The target is the ArnR1-like winged helix-turn-helix domain-containing protein from a Thorarchaeota archaeon.

Target sequence: MSEKEKLYKAIERAGLGDGLIGRSHGLILEALTTGDFCKSEIFDKVKGKNYLTAPQQVIRATDQLVEIGAVKAVGKRKTEYAEIGEEEEVYSITDRGRILLEDLRAKFSTFER

Starting minibinder sequence: SEEEEEDEELLRLAEKAIRELERRYGKVDREFKRLLYKFLRRLRRRRGNLSPETVEKAVYRFYFLFEERKRKEKEEENQ

In silico complex, binder last:
């Protein structure tokens, strides 16, 4: 089974097939093509690029990308924010994620609106 | 006192960043503000006076982490 077939089966299994993967997911994937980052760093990179990159949307979209295998956890990073938490998971884009990014770029002229 | 002036300035910087954050993402609650100010005071003790840019960056990062903790807590309640 090709990685593209695995991707779209995973999307359907997660209940995300009715247009629920969109511009915010594209922004997250693009950020992760430049390096491995935790969610707060991803948020820092994507905030303000469109109206719909609020923290809850970034959190949800990142978790959805993990669920479908487009992104994976690769480590943990200690945080300076002990009052709220001590560690953040670090994420990396997968080959499946790069395929999804290509498809999203074909579907959307830009992710930033 | 000098300490009181520093606390007042830190509060002003934090509230400015909170107002911008609330304009974009909606009202924050009292628990967020309590933990944020505790963190900012600790950061100032370690680094000295904080620039407006440093405070704003910290406020946004702290907000993101606070929202993620709330989401994880809700998920654990539903399991």
């Amino acid at each position: 089974m090709s990685e593209k077939e695995k991707l779209y089966k995973a999307i359907e299994r997660a209940g995300l097939g009715d247009g629920l993967i969109g511009r915010s997911h594209g922004l997250i994937l693009e950020a992760l093509t430049t390096g491995d980052f935790c969610k707060s760093e991803i948020f820092d990179k994507v905030k303000g690029k469109n109206y719909l990159t609020a923290p809850q949307q970034v959190i949800r979209a990142t978790d959805q990308l993990v669920e479908i295998g487009a992104v994976k956890a690769v480590g943990k990073r200690k945080t300076e924010y002990a009052e709220i938490g001590e560690e953040e998971e670090v994420y990396s884009i997968t080959d499946r994620g790069r395929i999804l990014l290509e498809d999203l770029r074909a579907k959307f002229s830009t992710f930033e609106r | 006192s000098e300490e009181e002036e520093e606390d007042e300035e830190l509060l002003r910087l934090a509230e400015k960043a909170i107002r911008e954050l609330e304009r974009r993402y909606g009202k924050v609650d009292r628990e967020f503000k309590r933990l944020l100010y505790k963190f900012l005071r600790r950061l100032r003790r370690r680094r000295g006076n904080l620039s407006p840019e440093t405070v704003e960056k910290a406020v946004y990062r702290f907000y993101f982490l606070f929202e993620e903790r709330k989401r994880k807590e809700k998920e654990e309640e539903n399991q």

All structures and binding effects described here are predicted by computation, and none is measured in a laboratory.

## Candidate 1: K72→Y

K72, in the binder's third helix, makes no lasting contact with the target. In the K72→Y variant, predicted recognition of the target is better. The tyrosine hydrogen-bonds to target K39, probably because its hydroxyl can accept a bond from a lysine, which another lysine would repel. This candidate becomes the parent, the design on which further mutations are made.

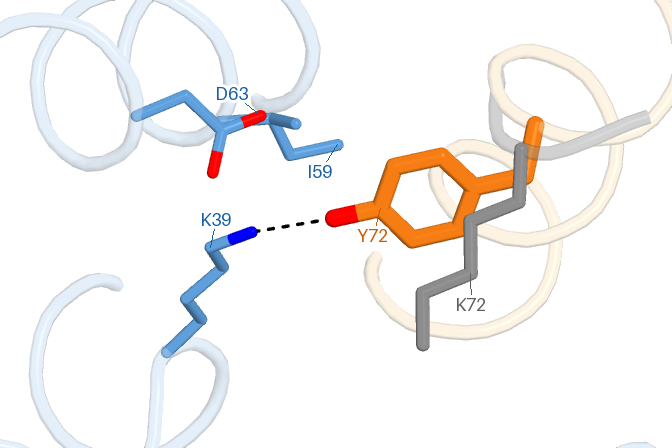
K72→Y with target K39, I59 and D63, showing the old side chain in gray, the new one in orange and target residues in blue. Dashes in these pictures mark polar contacts in a single prediction; a bond that most other predictions lack is treated as absent in the text.

## Candidate 2: F62→T

F62, also in the third helix, rests against Y81, E83 and I84 of a target loop. Modelled engagement by the F62→T variant wanes. Threonine keeps only I84, and binder F39, R42 and R69 lose loop contacts, although the first helix gains some elsewhere. A short, polar side chain probably covers too little of this loop. The parent stays.

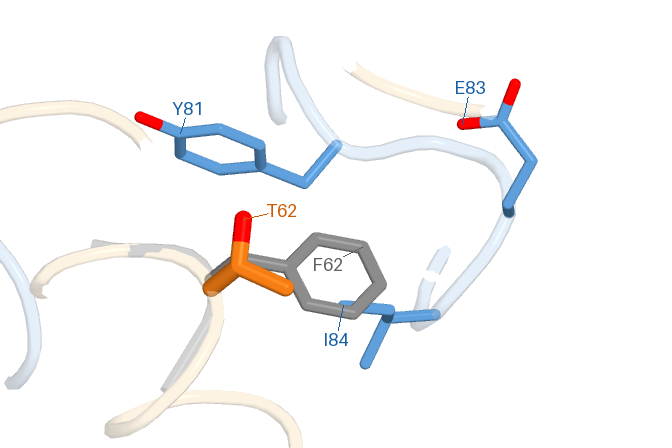
F62→T with target Y81, E83 and I84.

## Candidate 3: Y25→R

From the binder's first helix, Y25 lies against target F43, A54 and P55. Y25→R is predicted to impair binding severely and is dropped. No reliable bound arrangement emerges, so we cannot say what arginine touches. The old contacts suggest that this nonpolar patch suits a ring far better than a charge.

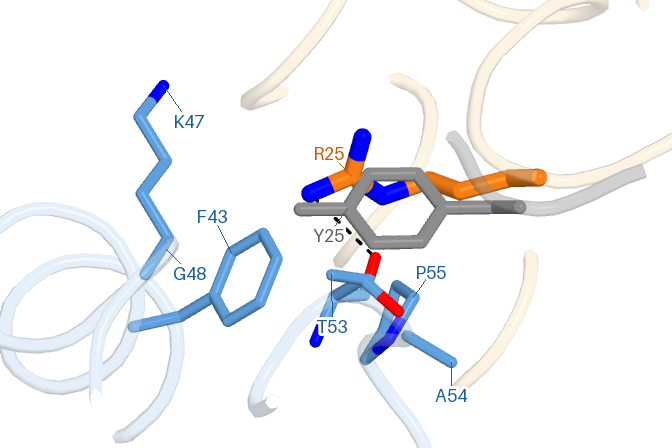
Y25→R with target F43, A54, P55 and their neighbours.

## Candidate 4: E68→D

Binder E68, in the third helix, forms a salt bridge with target K39, touches I59 and lies near the like-charged E88. With E68→D, binding is expected to decrease relative to the parent, which is kept. The variant's placement is uncertain. Aspartate has the same charge but is one carbon shorter, so reach may be what matters.

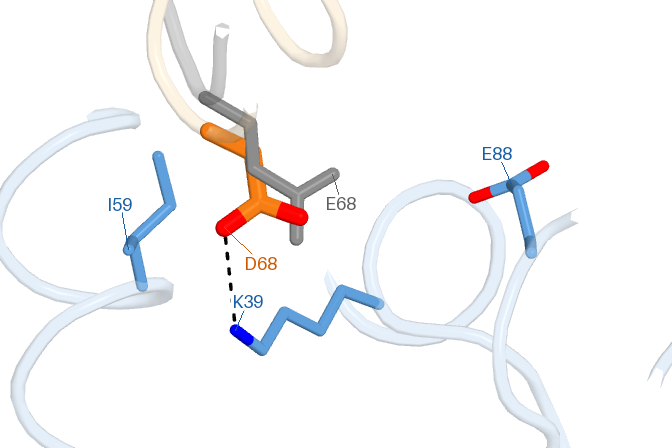
E68→D with target K39, I59 and E88.

## Candidate 5: L35→Y

L35, in the binder's second helix, only grazes target E83 and I84. With L35→Y in place, the binder plausibly binds worse in the model, and the mutation is discarded. No dependable complex is obtained, and leucine's faint contacts do not explain the loss.

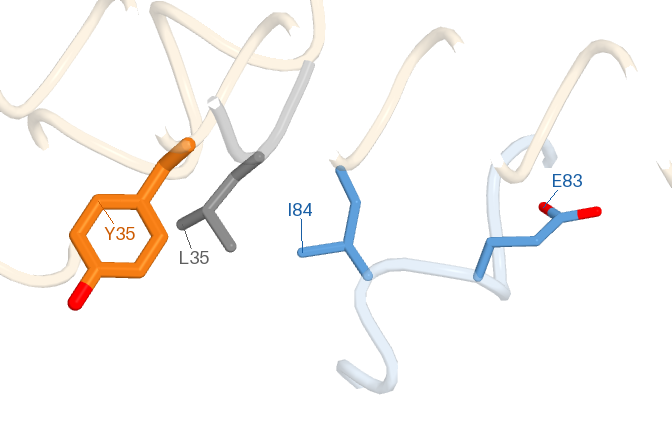
L35→Y with target E83 and I84.

## Candidate 6: L65→P

L65 sits within the binder's third helix and contacts target S40, Y81, I84 and E88. In the L65→P variant, computed recognition is much poorer, so leucine stays. The binder finds no well-defined position. Proline lacks the backbone NH that a helix needs, so it probably distorts this one as well as removing leucine's packing.

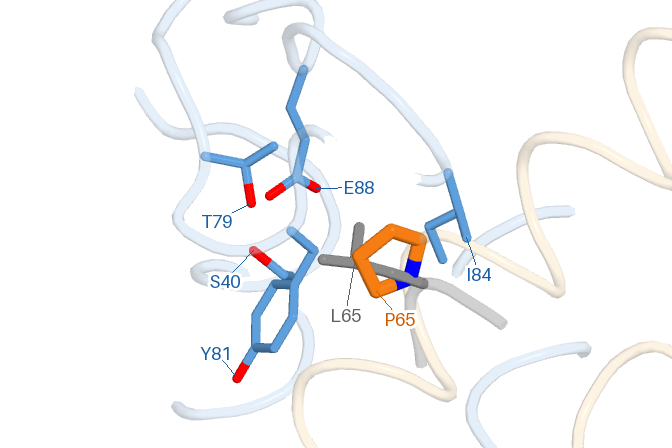
L65→P with target S40, T79, Y81, I84 and E88.

## Candidate 7: R69→Q

One helical turn further on, binder R69 leans on target I84. Predicted engagement by the R69→Q variant weakens, leaving the parent in place. Glutamine hardly reaches I84, while binder Y25 loses target F43 and binder E67 loses target P55. Arginine's long hydrocarbon stem may be serving as a packing surface.

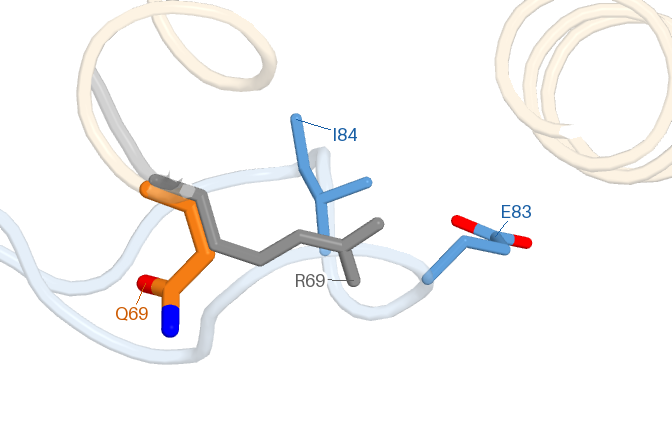
R69→Q with target E83 and I84.

## Candidate 8: R61→M/F62→V/F64→M

All three positions lie in the binder's third helix. R61 hydrogen-bonds to target S40 and touches Y81, F62 covers the target loop, and F64 nestles among target K39, S40, F43, P55, V58 and I59. Together, the mutations are predicted to impair binding greatly, and none is kept. No trustworthy complex results. Removing two rings may cost too much packing, but this candidate cannot apportion the blame.

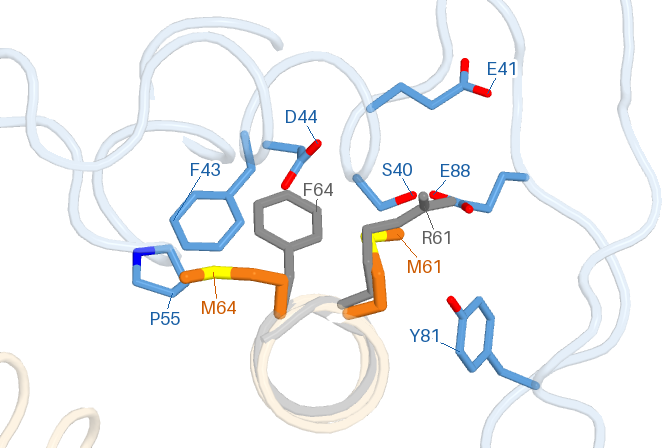
F64→M and R61→M, with the variant laid onto the parent's pose, near target S40, F43, P55 and Y81.

## Candidate 9: R71→Y

Binder R71, in the third helix, touches target I59 and R60, which puts two positive charges close together. With R71→Y, binding is expected to rise far above the parent's. The tyrosine lies against target Q56 and I59, and binder Y72 now packs on I59 too, though binder E67 loses a backbone hydrogen bond with Q56. Relief of repulsion and better cover for I59 probably both help. This is the new parent.

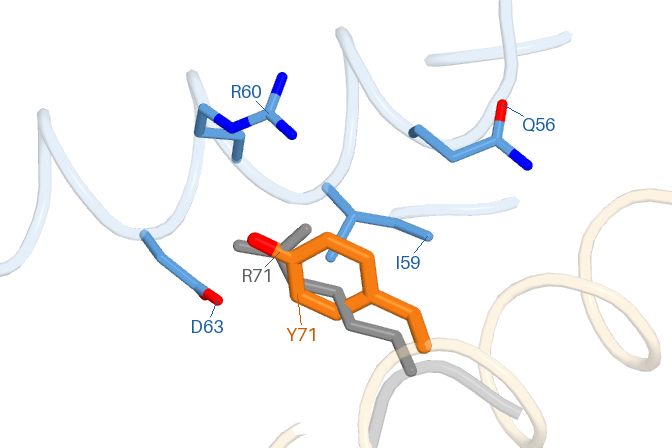
R71→Y with target Q56, I59, R60 and D63.

## Candidate 10: F64→V

Binder F64 occupies the largely nonpolar site formed by the target helices around F43 and I59. With F64→V in place, modelled binding is far worse, and the parent stands. Valine still touches target S40, F43 and P55 but misses K39, V58 and I59, and binder Y72 also loses I59. Valine appears too small to fill the site.

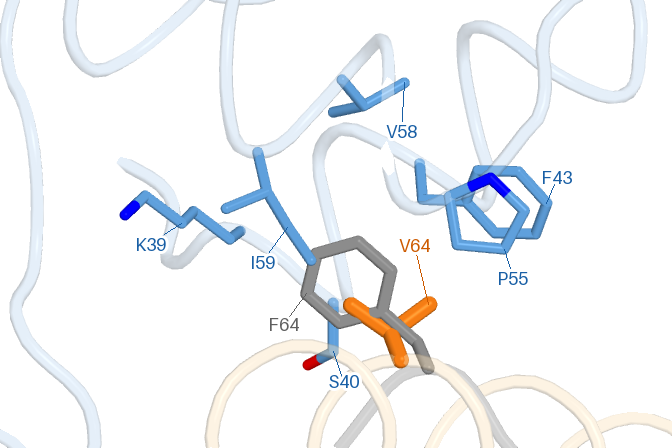
F64→V with target K39, S40, F43, P55, V58 and I59.

## Candidate 11: Y60→F/Y63→M/F64→M

In the binder's third helix, Y60 contacts target F43 and K47, Y63 contacts P55, and F64 fills the adjoining site. In the triple variant, predicted recognition is much poorer, and it is set aside. Its binding position is unresolved. The aromatic cluster may matter as a whole, but the individual effects cannot be separated here.

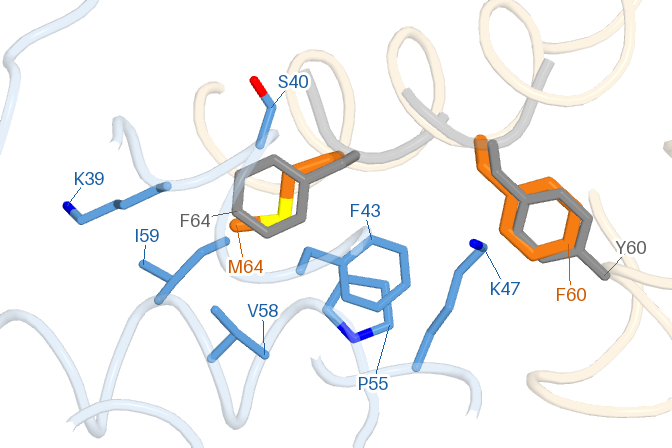
F64→M and Y60→F with target F43, K47, P55, I59 and their neighbours.

## Candidate 12: F64→M

Here methionine alone replaces the binder ring that sits among target K39, S40, F43, P55, V58 and I59. Computed engagement by the F64→M variant wanes, so phenylalanine is retained. Methionine reaches all the same residues, so the list of contacts does not explain the drop. A flexible chain may fit less snugly than a flat, rigid ring, though it costs less than valine. The steeper falls in candidates 8 and 11 suggest that their other mutations add to the damage.

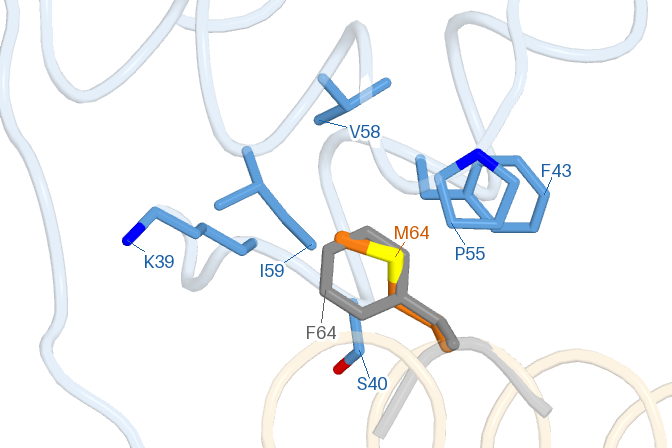
F64→M with target K39, S40, F43, P55, V58 and I59.

## Candidate 13: F39→H

Binder F39, in the second helix, packs against target Y81 and E83. F39→H is predicted to leave binding about where it is, and the parent is unchanged. Histidine keeps the Y81 contact and hydrogen-bonds to E83. The new bond may simply offset some lost nonpolar packing.

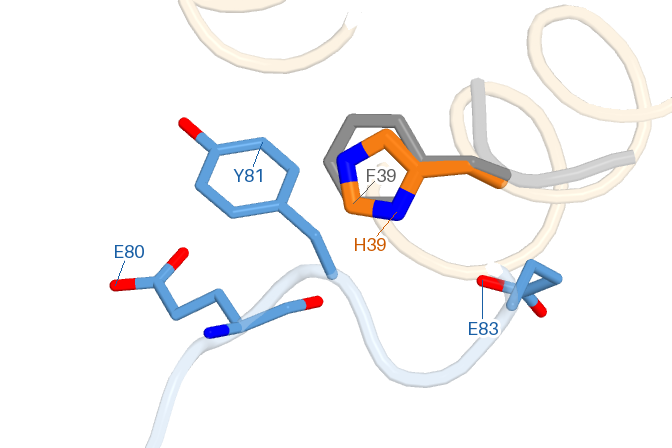
F39→H with target E80, Y81 and E83.

## Candidate 14: F66→Y

In the parent's third helix, F66 just brushes target I84. With F66→Y, binding is expected to stay roughly level, and the mutation is not adopted. Tyrosine sits more firmly on I84, but its hydroxyl finds no target partner, which may be why little changes.

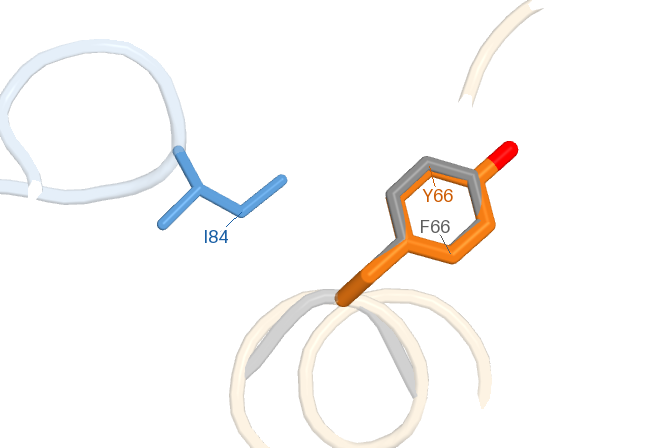
F66→Y with target I84.

## Candidate 15: F39→R/F64→H/F66→R

Three binder phenylalanines change: F39 on target Y81 and E83, F64 in the site between the target helices, and F66 at the edge of I84. With these mutations in place, the model suggests worse binding, and the parent is kept.

Binder R39 forms salt bridges with target E83 and E86 and hydrogen-bonds to the Y81 backbone. Binder H64 misses target V58, R66 has no stable partner, and other loop contacts rearrange. The new salt bridges seem not to repay what is lost, though no single mutation can be blamed.

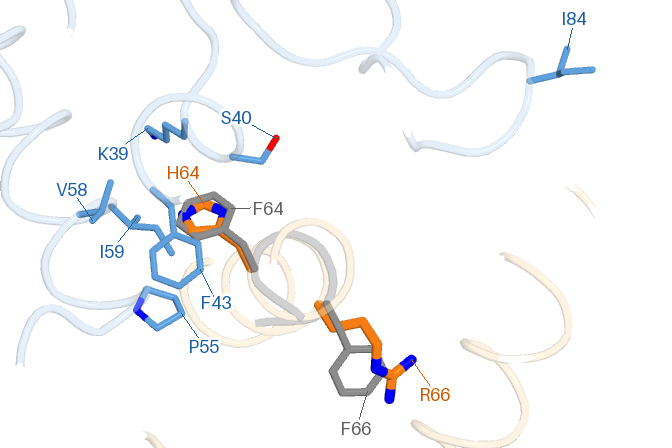
F64→H and F66→R with target F43, P55, V58, I59, I84 and nearby residues.

## Candidate 16: F39→W/Y60→L/F64→V

Binder F39 touches target Y81 and E83, Y60 touches F43 and K47, and F64 occupies the neighbouring nonpolar site. In this variant, predicted recognition is far poorer, and it goes no further. No credible complex is found. F64→V is very costly alone and could account for the result, so we learn little about the other two mutations.

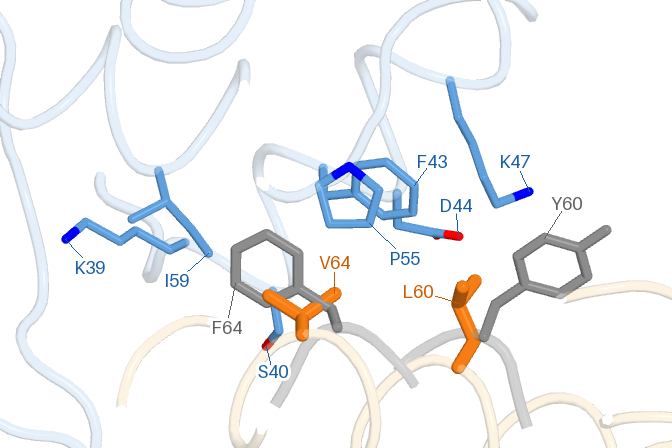
F64→V and Y60→L with target F43, K47, P55, I59 and their neighbours.

## Candidate 17: Y72→A

In the current parent, Y72 hydrogen-bonds to target K39 and D63 and rests on I59. Modelled engagement by the Y72→A variant falls sharply, so tyrosine stays. Alanine holds no persistent contact. Together with candidate 1, this suggests that the position benefits from both a ring and a hydrogen-bonding tip.

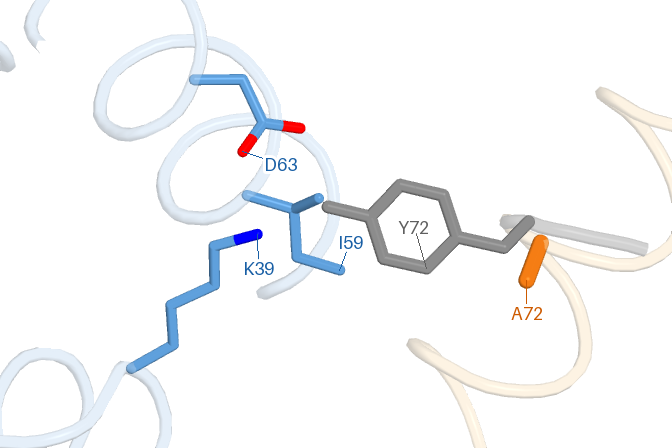
Y72→A with target K39, I59 and D63.

## Candidate 18: F39→H/R61→T/F62→M

These binder positions all face the target loop: F39 touches Y81 and E83, R61 touches Y81, and F62 touches both of these and I84. The combination is predicted to improve binding and becomes the parent.

Binder H39 keeps both contacts and adds a hydrogen bond to E83, T61 stays on Y81, and M62 covers Y81 and I84. Elsewhere, binder L35 settles against target E83, while binder R24 hydrogen-bonds to the backbone of target K47 and packs on Y51. Methionine may preserve loop coverage that threonine at position 62 cannot. Since F39→H alone is about neutral, the gain probably involves the other mutations or their interplay.

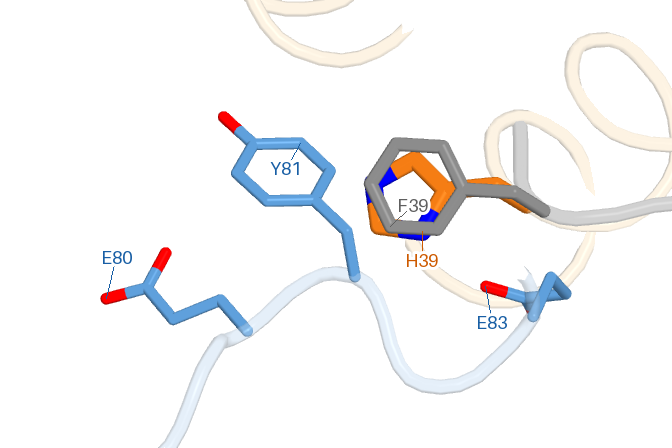
F39→H with target E80, Y81 and E83.

## The resulting design

The best design overall is candidate 18, which carries F39→H/R61→T/F62→M/R71→Y/K72→Y. It has a confidently modelled interface and is predicted to bind far better than the starting design.

Final sequence: SEEEEEDEELLRLAEKAIRELERRYGKVDREFKRLLYKHLRRLRRRRGNLSPETVEKAVYTMYFLFEERKYYEKEEENQ

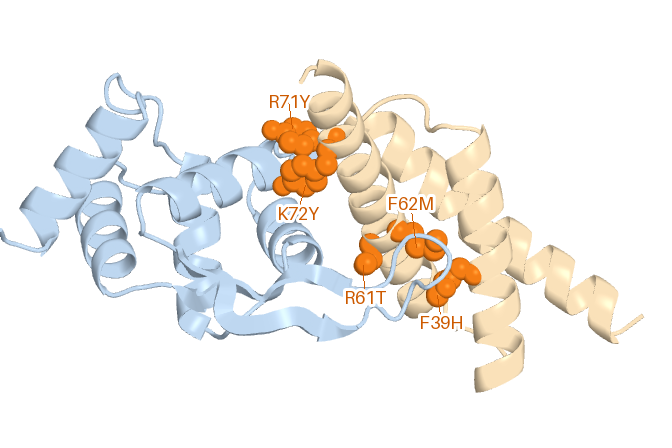
The whole final complex, with the target in pale blue, the binder in pale orange and side chains that differ from the start as orange spheres.

## What this target wants from a binder

On the target's helices, the predictions favor aromatic side chains. Phenylalanine at binder position 64 suits the site around target F43, P55, V58 and I59, with tyrosine at binder position 25 alongside. Tyrosines at binder positions 71 and 72 cover target I59, and the latter also hydrogen-bonds to target K39 and D63. Glutamate is preferred to aspartate at binder position 68, opposite target K39.

Along the target loop from E80 to I84, the predictions favor side chains long enough to pack: phenylalanine at binder position 62, or methionine alongside H39 and T61, with leucine at 65 and arginine at 69. Binder R42 and R47 form salt bridges with target E83 and E80, though neither is tested by mutation. Binder position 39 tolerates phenylalanine or histidine, and 66 phenylalanine or tyrosine.

The predictions argue against shrinking binder residues 64 or 72, placing arginine at 25 or tyrosine at 35, putting proline within the third helix, or setting a positive charge beside target R60.